# Nanobody variants against a Chryseobacterium MmcQ/YjbR family protein

The target was an MmcQ/YjbR family DNA-binding protein from Chryseobacterium sp.

Target sequence: MYEFIQKCCLAGKGVEEDYKREWDAVRYLIGGKMFALVGNYKDGRAILSLKHSPEYGIEIKERYPDIIPGYYLNKTHWSSIFIDGNVPESVVKEMISQSYDLVLKSLSKTVQREIMGV

Starting nanobody, numbered sequentially along the chain: QVQLVESGGRLVQTGGSLRLSCAASGDTDSIGRNGWFRQAPGKEREFVAAINVGNGNTYYADSVAGRFTISRDNAKNTVALQMNSLKPEDTAIYYCAAKRPLRYGSGYAYWGQGTQVTVSS

Backbone model:
Amino acid sequence: MYEFIQKCCLAGKGVEEDYKREWDAVRYLIGGKMFALVGNYKDGRAILSLKHSPEYGIEIKERYPDIIPGYYLNKTHWSSIFIDGNVPESVVKEMISQSYDLVLKSLSKTVQREIMGV
Amino acid sequence: QVQLVESGGRLVQTGGSLRLSCAASGDTDSIGRNGWFRQAPGKEREFVAAINVGNGNTYYADSVAGRFTISRDNAKNTVALQMNSLKPEDTAIYYCAAKRPLRYGSGYAYWGQGTQVTVSS
């Protein structure tokens, strides 16, 4: 699952990977803004934290017990997925893509065009 | 390649205190986080406390927060669990555990054999 997550995160144009030794966490950024965080839950289980709309966040957490409100992040717009849990890879990939798109859209239009080559 | 040995488990009275210790040996530079877990008879193993080696941040289960303190001596590669205000519900086998930095995988890879803590009423 970890290798799958890394592959999906790096597939986006302009993605930078950044390991934070102090936190023991891996960030995935576009335009200097984080769209994915691989970190540790308090008990040491690995989690993937991703951005979403508030409505999507409510629905996805109702469907999958292994998705919780964002750990040490805004709980309305971020959720954390237990990587060793039972969330299907297709759902994880979809959530990564949505997080990337949301953060991309939050960048200035000039930066968006530079990243996307348009 | 990491060996963990717990010590200090014994019988104590309700309201008492106890200090557990865990000595690490072998490839201890590979440890990113230390943890304590416990298992009571007929129950699943549960998280108690953890310490991140990189920044010293500590984490606790809600059931022990404010009563237990995890600490690490980096020079000696030892981890301690100070347990105060003990309750009968704290009766369990306590396991020392260690995991590698997240970039090398997830989960606790190394486990001690456990030490019995019994809290009498």
């Amino acid at each position: 699952m970890y290798e799958f997550i890394q592959k999906c995160c790096l597939a986006g144009k302009g993605v930078e990977e950044d390991y934070k030794r102090e936190w023991d966490a891996v960030r995935y950024l576009i335009g200097g803004k984080m769209f994915a965080l691989v970190g540790n839950y308090k008990d040491g289980r690995a989690i993937l934290s991703l951005k979403h709309s508030p409505e999507y966040g409510i629905e996805i957490k109702e469907r999958y017990p292994d998705i919780i409100p964002g750990y040490y992040l805004n709980k309305t717009h971020w959720s954390s997925i237990f990587i060793d849990g039972n969330v299907p890879e297709s759902v994880v990939k979809e959530m990564i893509s949505q997080s990337y798109d949301l953060v991309l859209k939050s960048l200035s239009k000039t930066v968006q065009r530079e990243i996307m080559g348009v | 390649q990491v060996q963990l040995v717990e010590s200090g488990g014994r019988l104590v009275q309700t309201g008492g205190s106890l200090r557990l210790s865990c000595a690490a040996s072998g490839d201890t530079d590979s440890i990113g986080r230390n943890g304590w877990f416990r298992q009571a008879p007929g129950k699943e193993r549960e998280f108690v406390a953890a310490i991140n080696v990189g920044n010293g941040n500590t984490y606790y289960a809600d059931s022990v927060a404010g009563r237990f303190t995890i600490s690490r001596d980096n020079a000696k590669n030892t981890v301690a669990l100070q347990m105060n205000s003990l309750k009968p519900e704290d009766t369990a086998i306590y396991y020392c555990a260690a995991k590698r930095p997240l970039r090398y995988g997830s989960g606790y890879a190394y486990w001690g054999q456990g030490t019995q803590v019994t809290v009498s009423s």

All structures and outcomes here were computed predictions, and none was confirmed by experiment.

## 1. Arg33Pro/Tyr108Leu

Once Arg33Pro/Tyr108Leu was introduced, the predicted interaction with the target weakened sharply. In the starting binder, Arg33 of CDR1 lay against target Asn40 and hydrogen-bonded to the backbone of target Tyr41, while Tyr108 of CDR3 rested on target Gly44. The variant could not be placed reliably. Proline lacks arginine's reach and hydrogen-bond donors, but the loss could not be assigned to either change alone. The starting design remained the current lead.

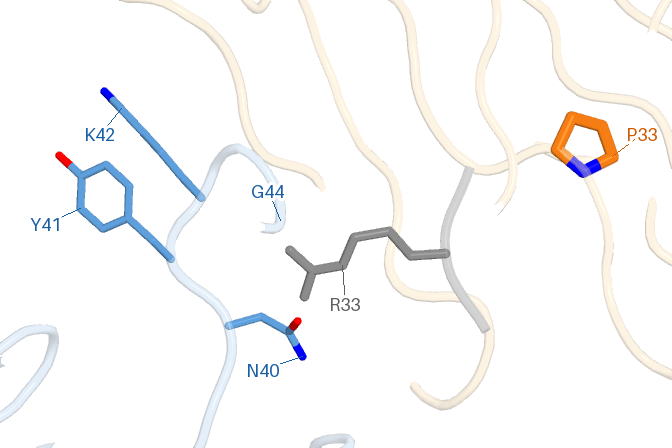
Arg33Pro, with the variant laid onto the earlier pose, near target Asn40, Tyr41, Lys42 and Gly44; in the close-ups, old side chains are gray, new ones orange and target residues blue. These views use one predicted model apiece and draw its polar contacts as dashes; the text follows the consensus of the predictions, so the two can differ.

## 2. Arg33Glu

The Arg33Glu variant was scored against the current lead, and its predicted binding was judged far worse. No dependable pose emerged. Glutamate reverses the charge and cannot donate a hydrogen bond to a backbone carbonyl, so it probably could not replace arginine beside target Asn40 and Tyr41. The change was dropped.

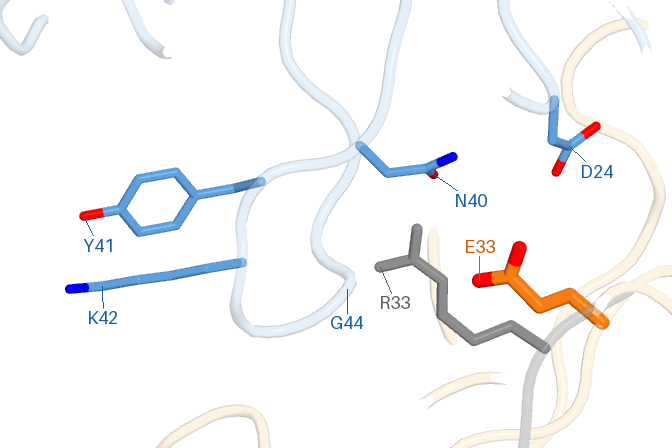
Arg33Glu beside target Asp24, Asn40, Tyr41, Lys42 and Gly44.

## 3. Arg103His

The Arg103His variant was expected to keep about the affinity of the current lead. Histidine at this CDR3 position leaned on target Tyr19, as arginine had. Elsewhere, binder Arg33 gained a hydrogen bond to the backbone of target Lys42, and binder Tyr108 left target Gly44. The Tyr19 contact apparently did not require a full positive charge. With no clear gain, the change was not kept.

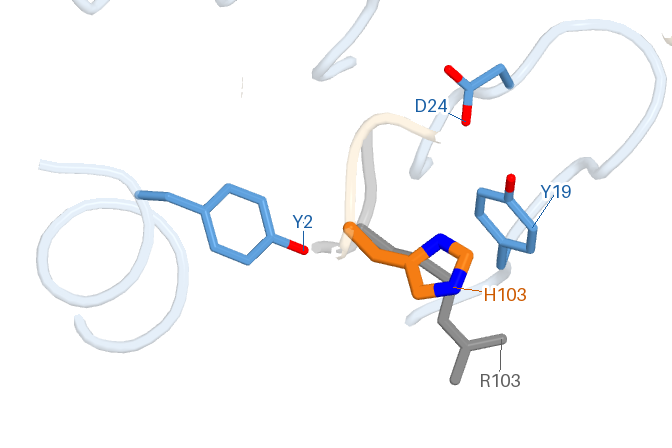
Arg103His beside target Tyr2, Tyr19 and Asp24.

## 4. Asn55Ile

The modeled complex suggested that Asn55Ile loosened binding relative to the current lead. Asn55, in CDR2, had touched target Glu22 and hydrogen-bonded to its backbone, whereas the variant had no trustworthy placement. A branched, nonpolar side chain probably suited this polar spot poorly, and asparagine stayed.

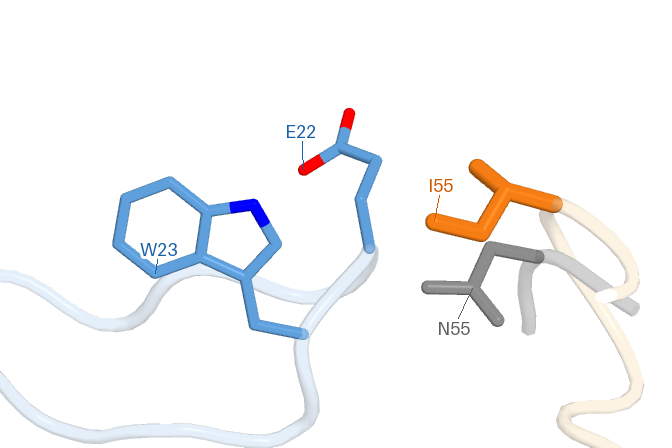
Asn55Ile beside target Glu22 and Trp23.

## 5. Asn55Asp/Arg103Ile

With Asn55Asp/Arg103Ile in place, the predicted interaction strengthened. Binder Asp55 stayed against target Glu22 and made a backbone-to-backbone hydrogen bond with it, and binder Asn52 gained a bond to the Glu22 backbone too. Binder Ile103 preserved the contact with target Tyr19, while binder Tyr108 lost its contact with target Gly44.

Aspartate is close to asparagine in size and may have settled CDR2 despite the nearby negative charge, and isoleucine offers a nonpolar surface to an aromatic ring. Neither could be credited separately. Both were carried forward in the new current lead.

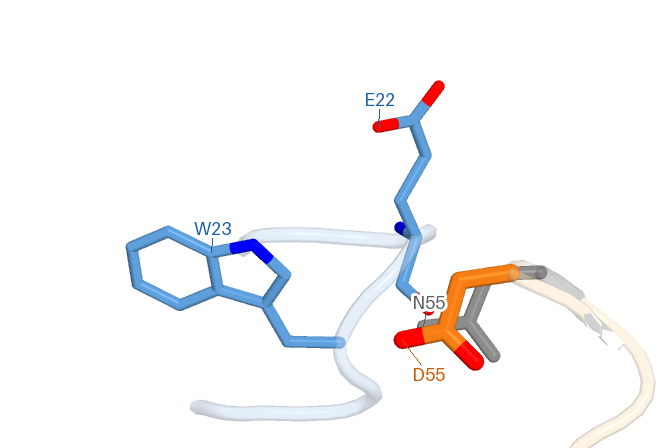
Asn55Asp beside target Glu22 and Trp23.

## 6. Leu102Asn

Set against the current lead, Leu102Asn was judged far worse in predicted binding. Leu102, in CDR3, had made a backbone hydrogen bond to target Asp24 and nestled against target Val38, Gly39 and Ala46. With asparagine, the pose became uncertain. A polar amide was probably a poor match for this largely nonpolar patch of strand residues, and the change was discarded.

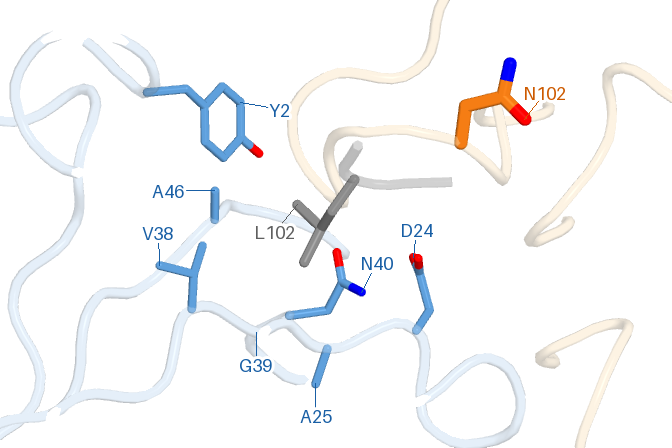
Leu102Asn, with the variant laid onto the earlier pose, among target Tyr2, Asp24, Ala25, Val38, Gly39, Asn40 and Ala46.

## 7. Gly54Ala

The Gly54Ala variant was predicted to hold roughly the same affinity as the current lead. Gly54 of CDR2 only grazed target Glu22, and alanine brushed both Arg21 and Glu22 of the target, while binder Asp55 lost its close fit against Glu22. The added methyl group seemed tolerable but unhelpful at this edge of the interface, so glycine stayed.

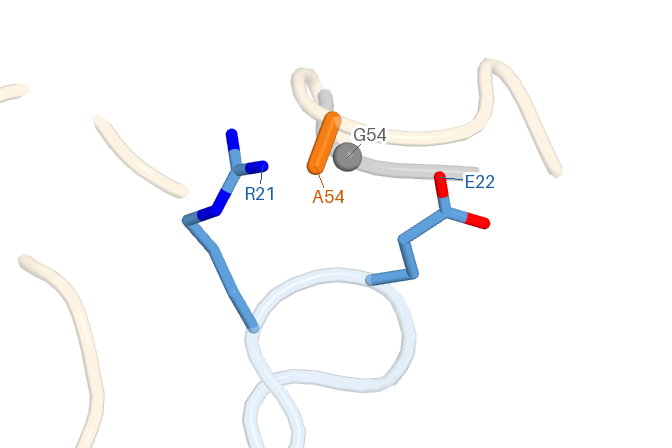
Gly54Ala beside target Arg21 and Glu22.

## 8. Asn52Phe

Modeling suggested that Asn52Phe greatly loosened binding. Asn52 of CDR2 had hydrogen-bonded to the backbone of target Glu22, and no convincing pose was found after its replacement. Phenylalanine cannot make that side-chain bond, and its ring may also have crowded the site. The current lead was unchanged.

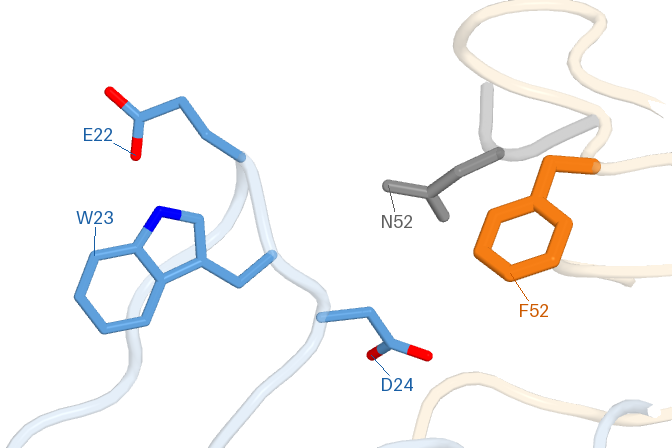
Asn52Phe beside target Glu22, Trp23 and Asp24.

## 9. Asp55His

After Asp55His was introduced, the computed interaction weakened. Binder His55 still touched target Glu22, hydrogen-bonded to its backbone and reached target Trp23 as well, but the backbone-to-backbone bond seen with aspartate was gone. The larger ring may have shifted the loop away from its preferred fit. Aspartate was retained.

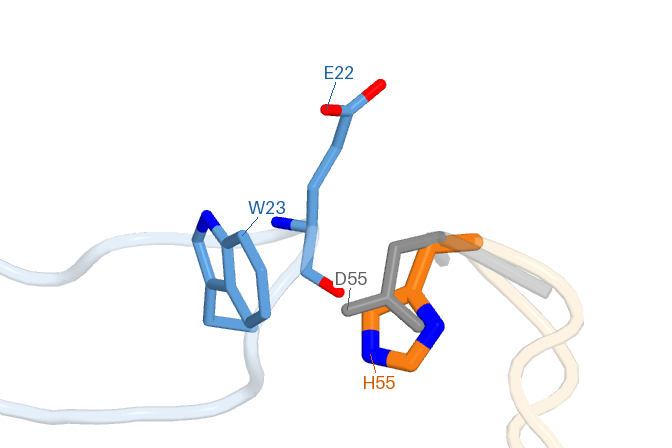
Asp55His beside target Glu22 and Trp23.

## 10. Leu102Phe

The Leu102Phe variant was compared with the current lead, and its predicted binding came out far worse. Leucine's fit against target Val38, Gly39 and Ala46 gave way to an unresolved pose. Taken with the asparagine result, this suggested that the site needed a nonpolar side chain of limited size and had no room for an aromatic ring. The change was dropped.

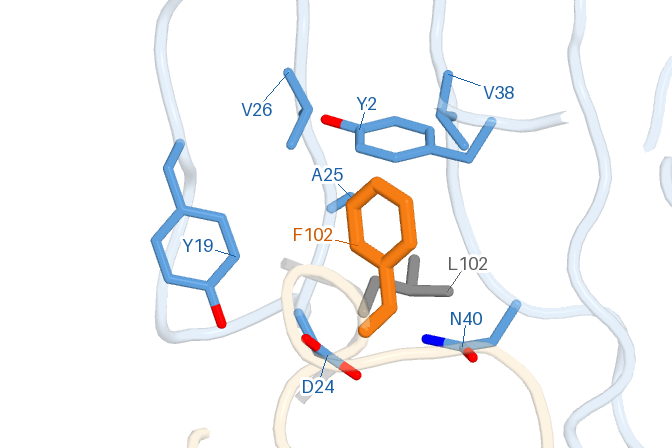
Leu102Phe among target Tyr2, Tyr19, Asp24, Ala25, Val26, Val38 and Asn40.

## 11. Leu102Ile

The Leu102Ile variant was predicted to gain affinity for the target. Binder Ile102 kept the backbone hydrogen bond to target Asp24 and the contact with target Ala46, and it now pressed against Asp24 in place of target Val38 and Gly39. Isoleucine has leucine's size and nonpolar character but branches closer to the backbone, which may have fitted this surface better or steadied the loop. This variant became the current lead.

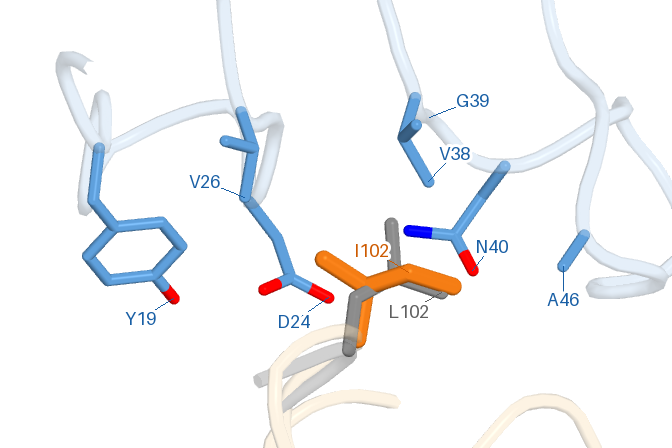
Leu102Ile among target Tyr19, Asp24, Val26, Val38, Gly39, Asn40 and Ala46.

## 12. Tyr108Gln

The modeled complex suggested that Tyr108Gln left binding essentially unchanged. Binder Tyr108, whose contact with target Gly44 had come and gone between models, touched it in the current lead, whereas glutamine found no lasting partner. Binder Arg33 shifted its contact from target Asn40 to Gly44. The tyrosine ring thus seemed dispensable, which pointed to Arg33Pro as the likelier cause of the loss in the first variant. The change was not adopted.

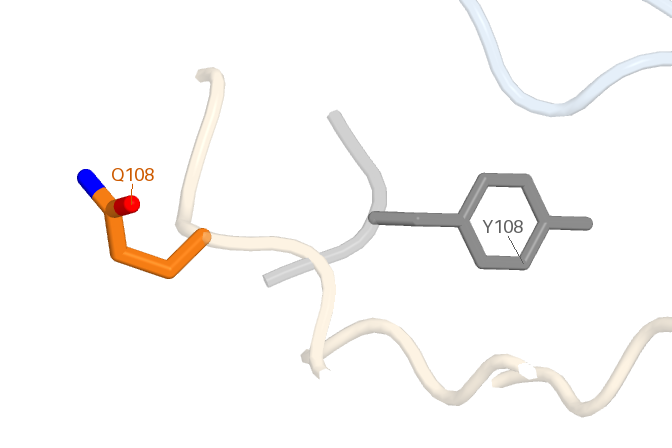
Tyr108Gln, with the old binder laid onto the new pose and no target residue close enough to be drawn.

## 13. Tyr59Glu

Once Tyr59Glu was made, the predicted interaction grew weaker. Tyr59 of CDR2 had lain against target Lys42. Glutamate kept that contact, touched target Tyr72 and hydrogen-bonded to target Tyr71 and Tyr72. Binder Asn52 also gained a bond to the backbone of target Trp23, and binder Ser106 touched target Ala46 and bonded to its backbone.

However, binder Asp62 lost its salt bridge with target Lys42, and binder Arg33 lost its bond to the backbone of target Tyr41. Those losses may have outweighed the new polar contacts, which must compete with water. Tyrosine stayed.

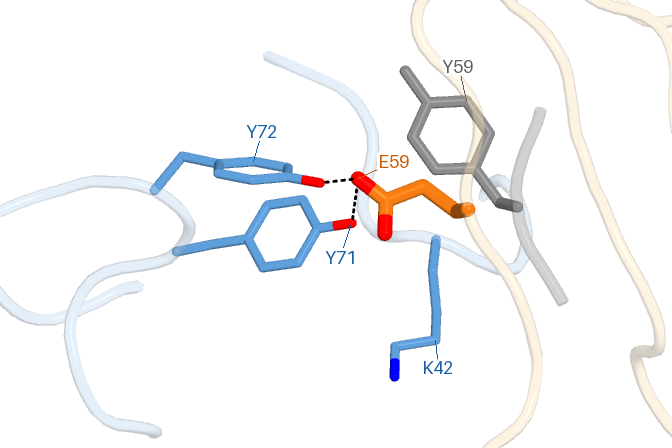
Tyr59Glu beside target Lys42, Tyr71 and Tyr72.

## 14. Arg33Ile

Scored against the current lead, Arg33Ile was judged far worse in modeled binding. Isoleucine still touched target Asn40 but lost arginine's hydrogen bonds to the backbone of target Tyr41 and Lys42. Binder Asn52 and Asp55 also lost their bonds to target Glu22, although binder Ile102 gained contact with target Ala25. As with proline and glutamate, the likely deficit was the absence of a long side chain able to donate hydrogen bonds. Arginine was kept.

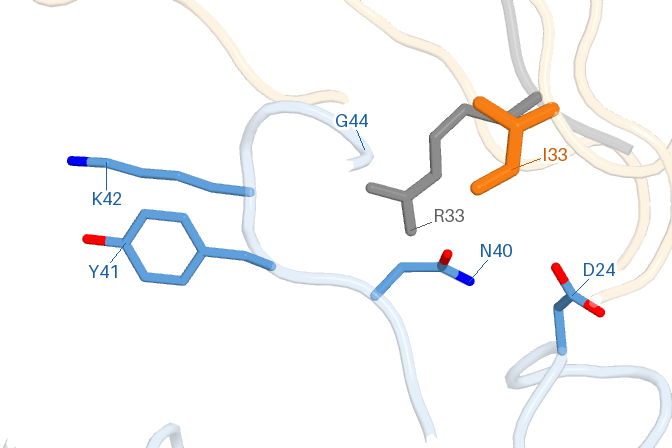
Arg33Ile beside target Asp24, Asn40, Tyr41, Lys42 and Gly44.

## 15. Lys99Leu

The Lys99Leu variant was expected to lose affinity. Lys99 of CDR3 had hydrogen-bonded to target Asn40, while leucine only skimmed target Asn40 and Gly44. Binder Arg33 also came away from Asn40, and binder Asp55 lost both its bond and its close contact with target Glu22. Lysine's reach and amino group probably helped to hold the wider interface in register, and the change was set aside.

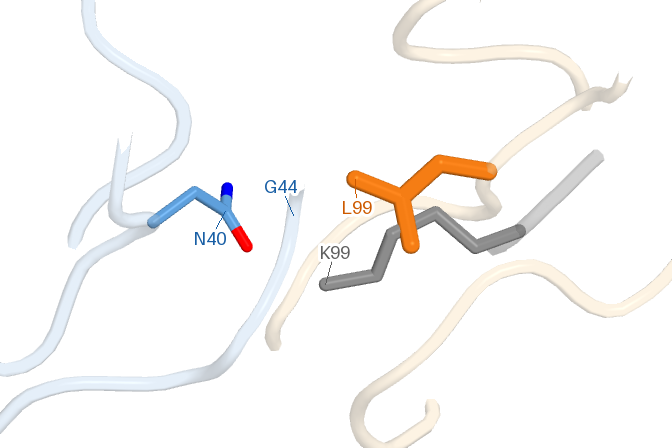
Lys99Leu beside target Asn40 and Gly44.

## 16. Asp55Glu

According to the modeled complex, Asp55Glu loosened binding. Binder Glu55 still touched target Glu22, but the backbone-to-backbone bond disappeared and the negative charges now sat close together. Binder Ile102 gained contact with target Ala25. The extra methylene probably brought on a repulsion that the shorter aspartate avoided. Together with isoleucine and histidine, this suggested that position 55 preferred a short polar side chain, and aspartate stayed.

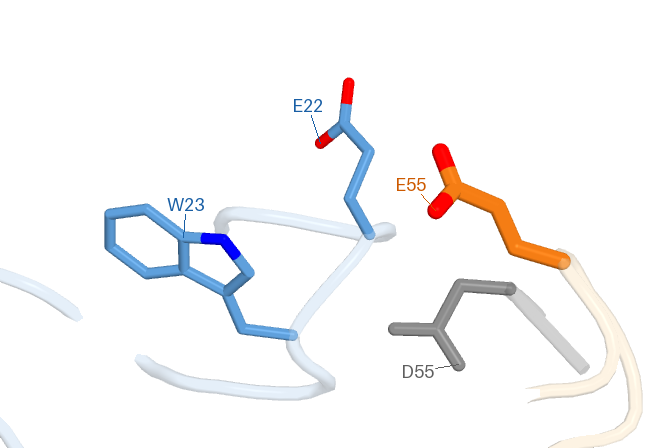
Asp55Glu beside target Glu22 and Trp23.

## 17. Pro101Ser/Ile103Arg

When Pro101Ser/Ile103Arg was introduced, the predicted interaction weakened. In CDR3, Ser101 made only glancing contact with target Tyr19 and Asp24, as proline had, and the restored Arg103 lay against Tyr19 like isoleucine. Binder Ile102 gained contact with target Ala25. These contacts did not explain the decline. Losing proline's rigidity or isoleucine's nonpolar surface could have contributed, but the effects were not separable, and neither change was kept.

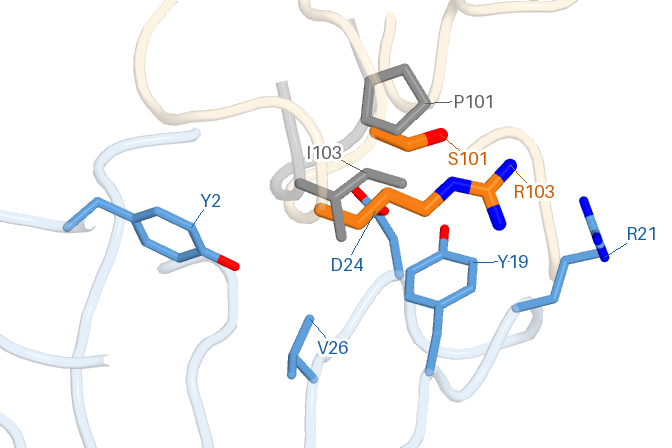
Pro101Ser/Ile103Arg near target Tyr2, Tyr19, Arg21, Asp24 and Val26.

## 18. Gly32Ser

The Gly32Ser variant was scored against the current lead, and its predicted binding was judged better. Gly32 of CDR1 had no consistent contact with the target, whereas serine touched target Asp24 and hydrogen-bonded to it. Binder Lys99 also settled against target Asn40, and binder Ser106 met target Ala46 and bonded to its backbone. A small hydroxyl group suits a neighboring aspartate, and it probably added a bond without crowding. The change was carried forward.

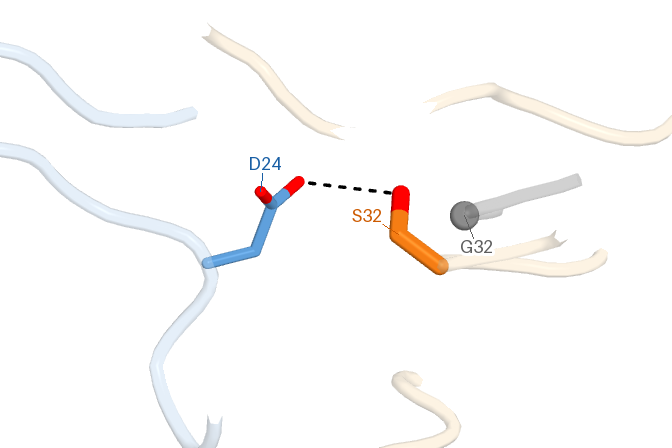
Gly32Ser beside target Asp24.

## The resulting design

The best design combined Gly32Ser/Asn55Asp/Leu102Ile/Arg103Ile. Its predicted binding was far better than that of the starting nanobody, although the modeled interface was only moderately confident.

Final sequence: QVQLVESGGRLVQTGGSLRLSCAASGDTDSISRNGWFRQAPGKEREFVAAINVGDGNTYYADSVAGRFTISRDNAKNTVALQMNSLKPEDTAIYYCAAKRPIIYGSGYAYWGQGTQVTVSS

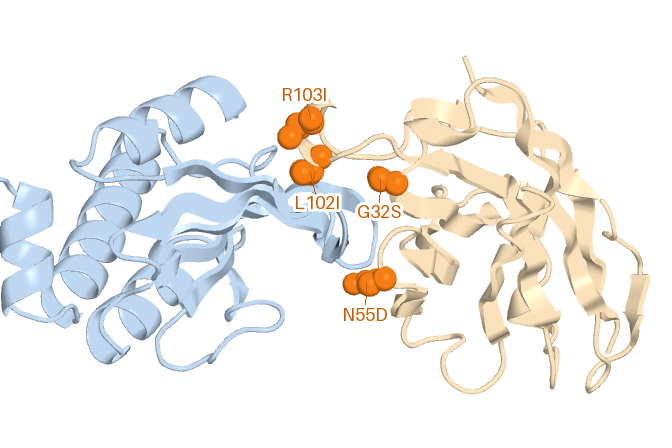
The whole final complex, with the target pale blue, the binder pale orange and the side chains that differ from the start as orange spheres.

## What the predictions favored for this target

The predictions favored a medium-sized aliphatic side chain at binder position 102, with isoleucine the best of those tried. In the final model it lay against target Asp24, Ala25, Gly39 and Ala46, with its backbone bonded to Asp24. Serine at binder position 32 engaged the same aspartate.

Around the target stretch from Asn40 to Gly44, long hydrogen-bond donors were preferred, namely binder Arg33 and Lys99. Binder Tyr59 was favored over glutamate beside target Lys42, which also met binder Phe47 and formed a salt bridge with binder Asp62. Near target Glu22, short polar residues did best: asparagine at binder position 52 and aspartate at 55, though the latter's gain came only together with Ile103.

Binder positions 54 and 108 tolerated the single changes tried, and position 103 met target Tyr19 with arginine, histidine or isoleucine. The predictions argued against removing the donors at 33 and 99, placing an amide or an aromatic ring at 102, and putting bulkier or nonpolar residues at 52 or 55. They also disfavored adding polar contacts at the expense of the existing bonds to target Tyr41, Lys42 and Glu22.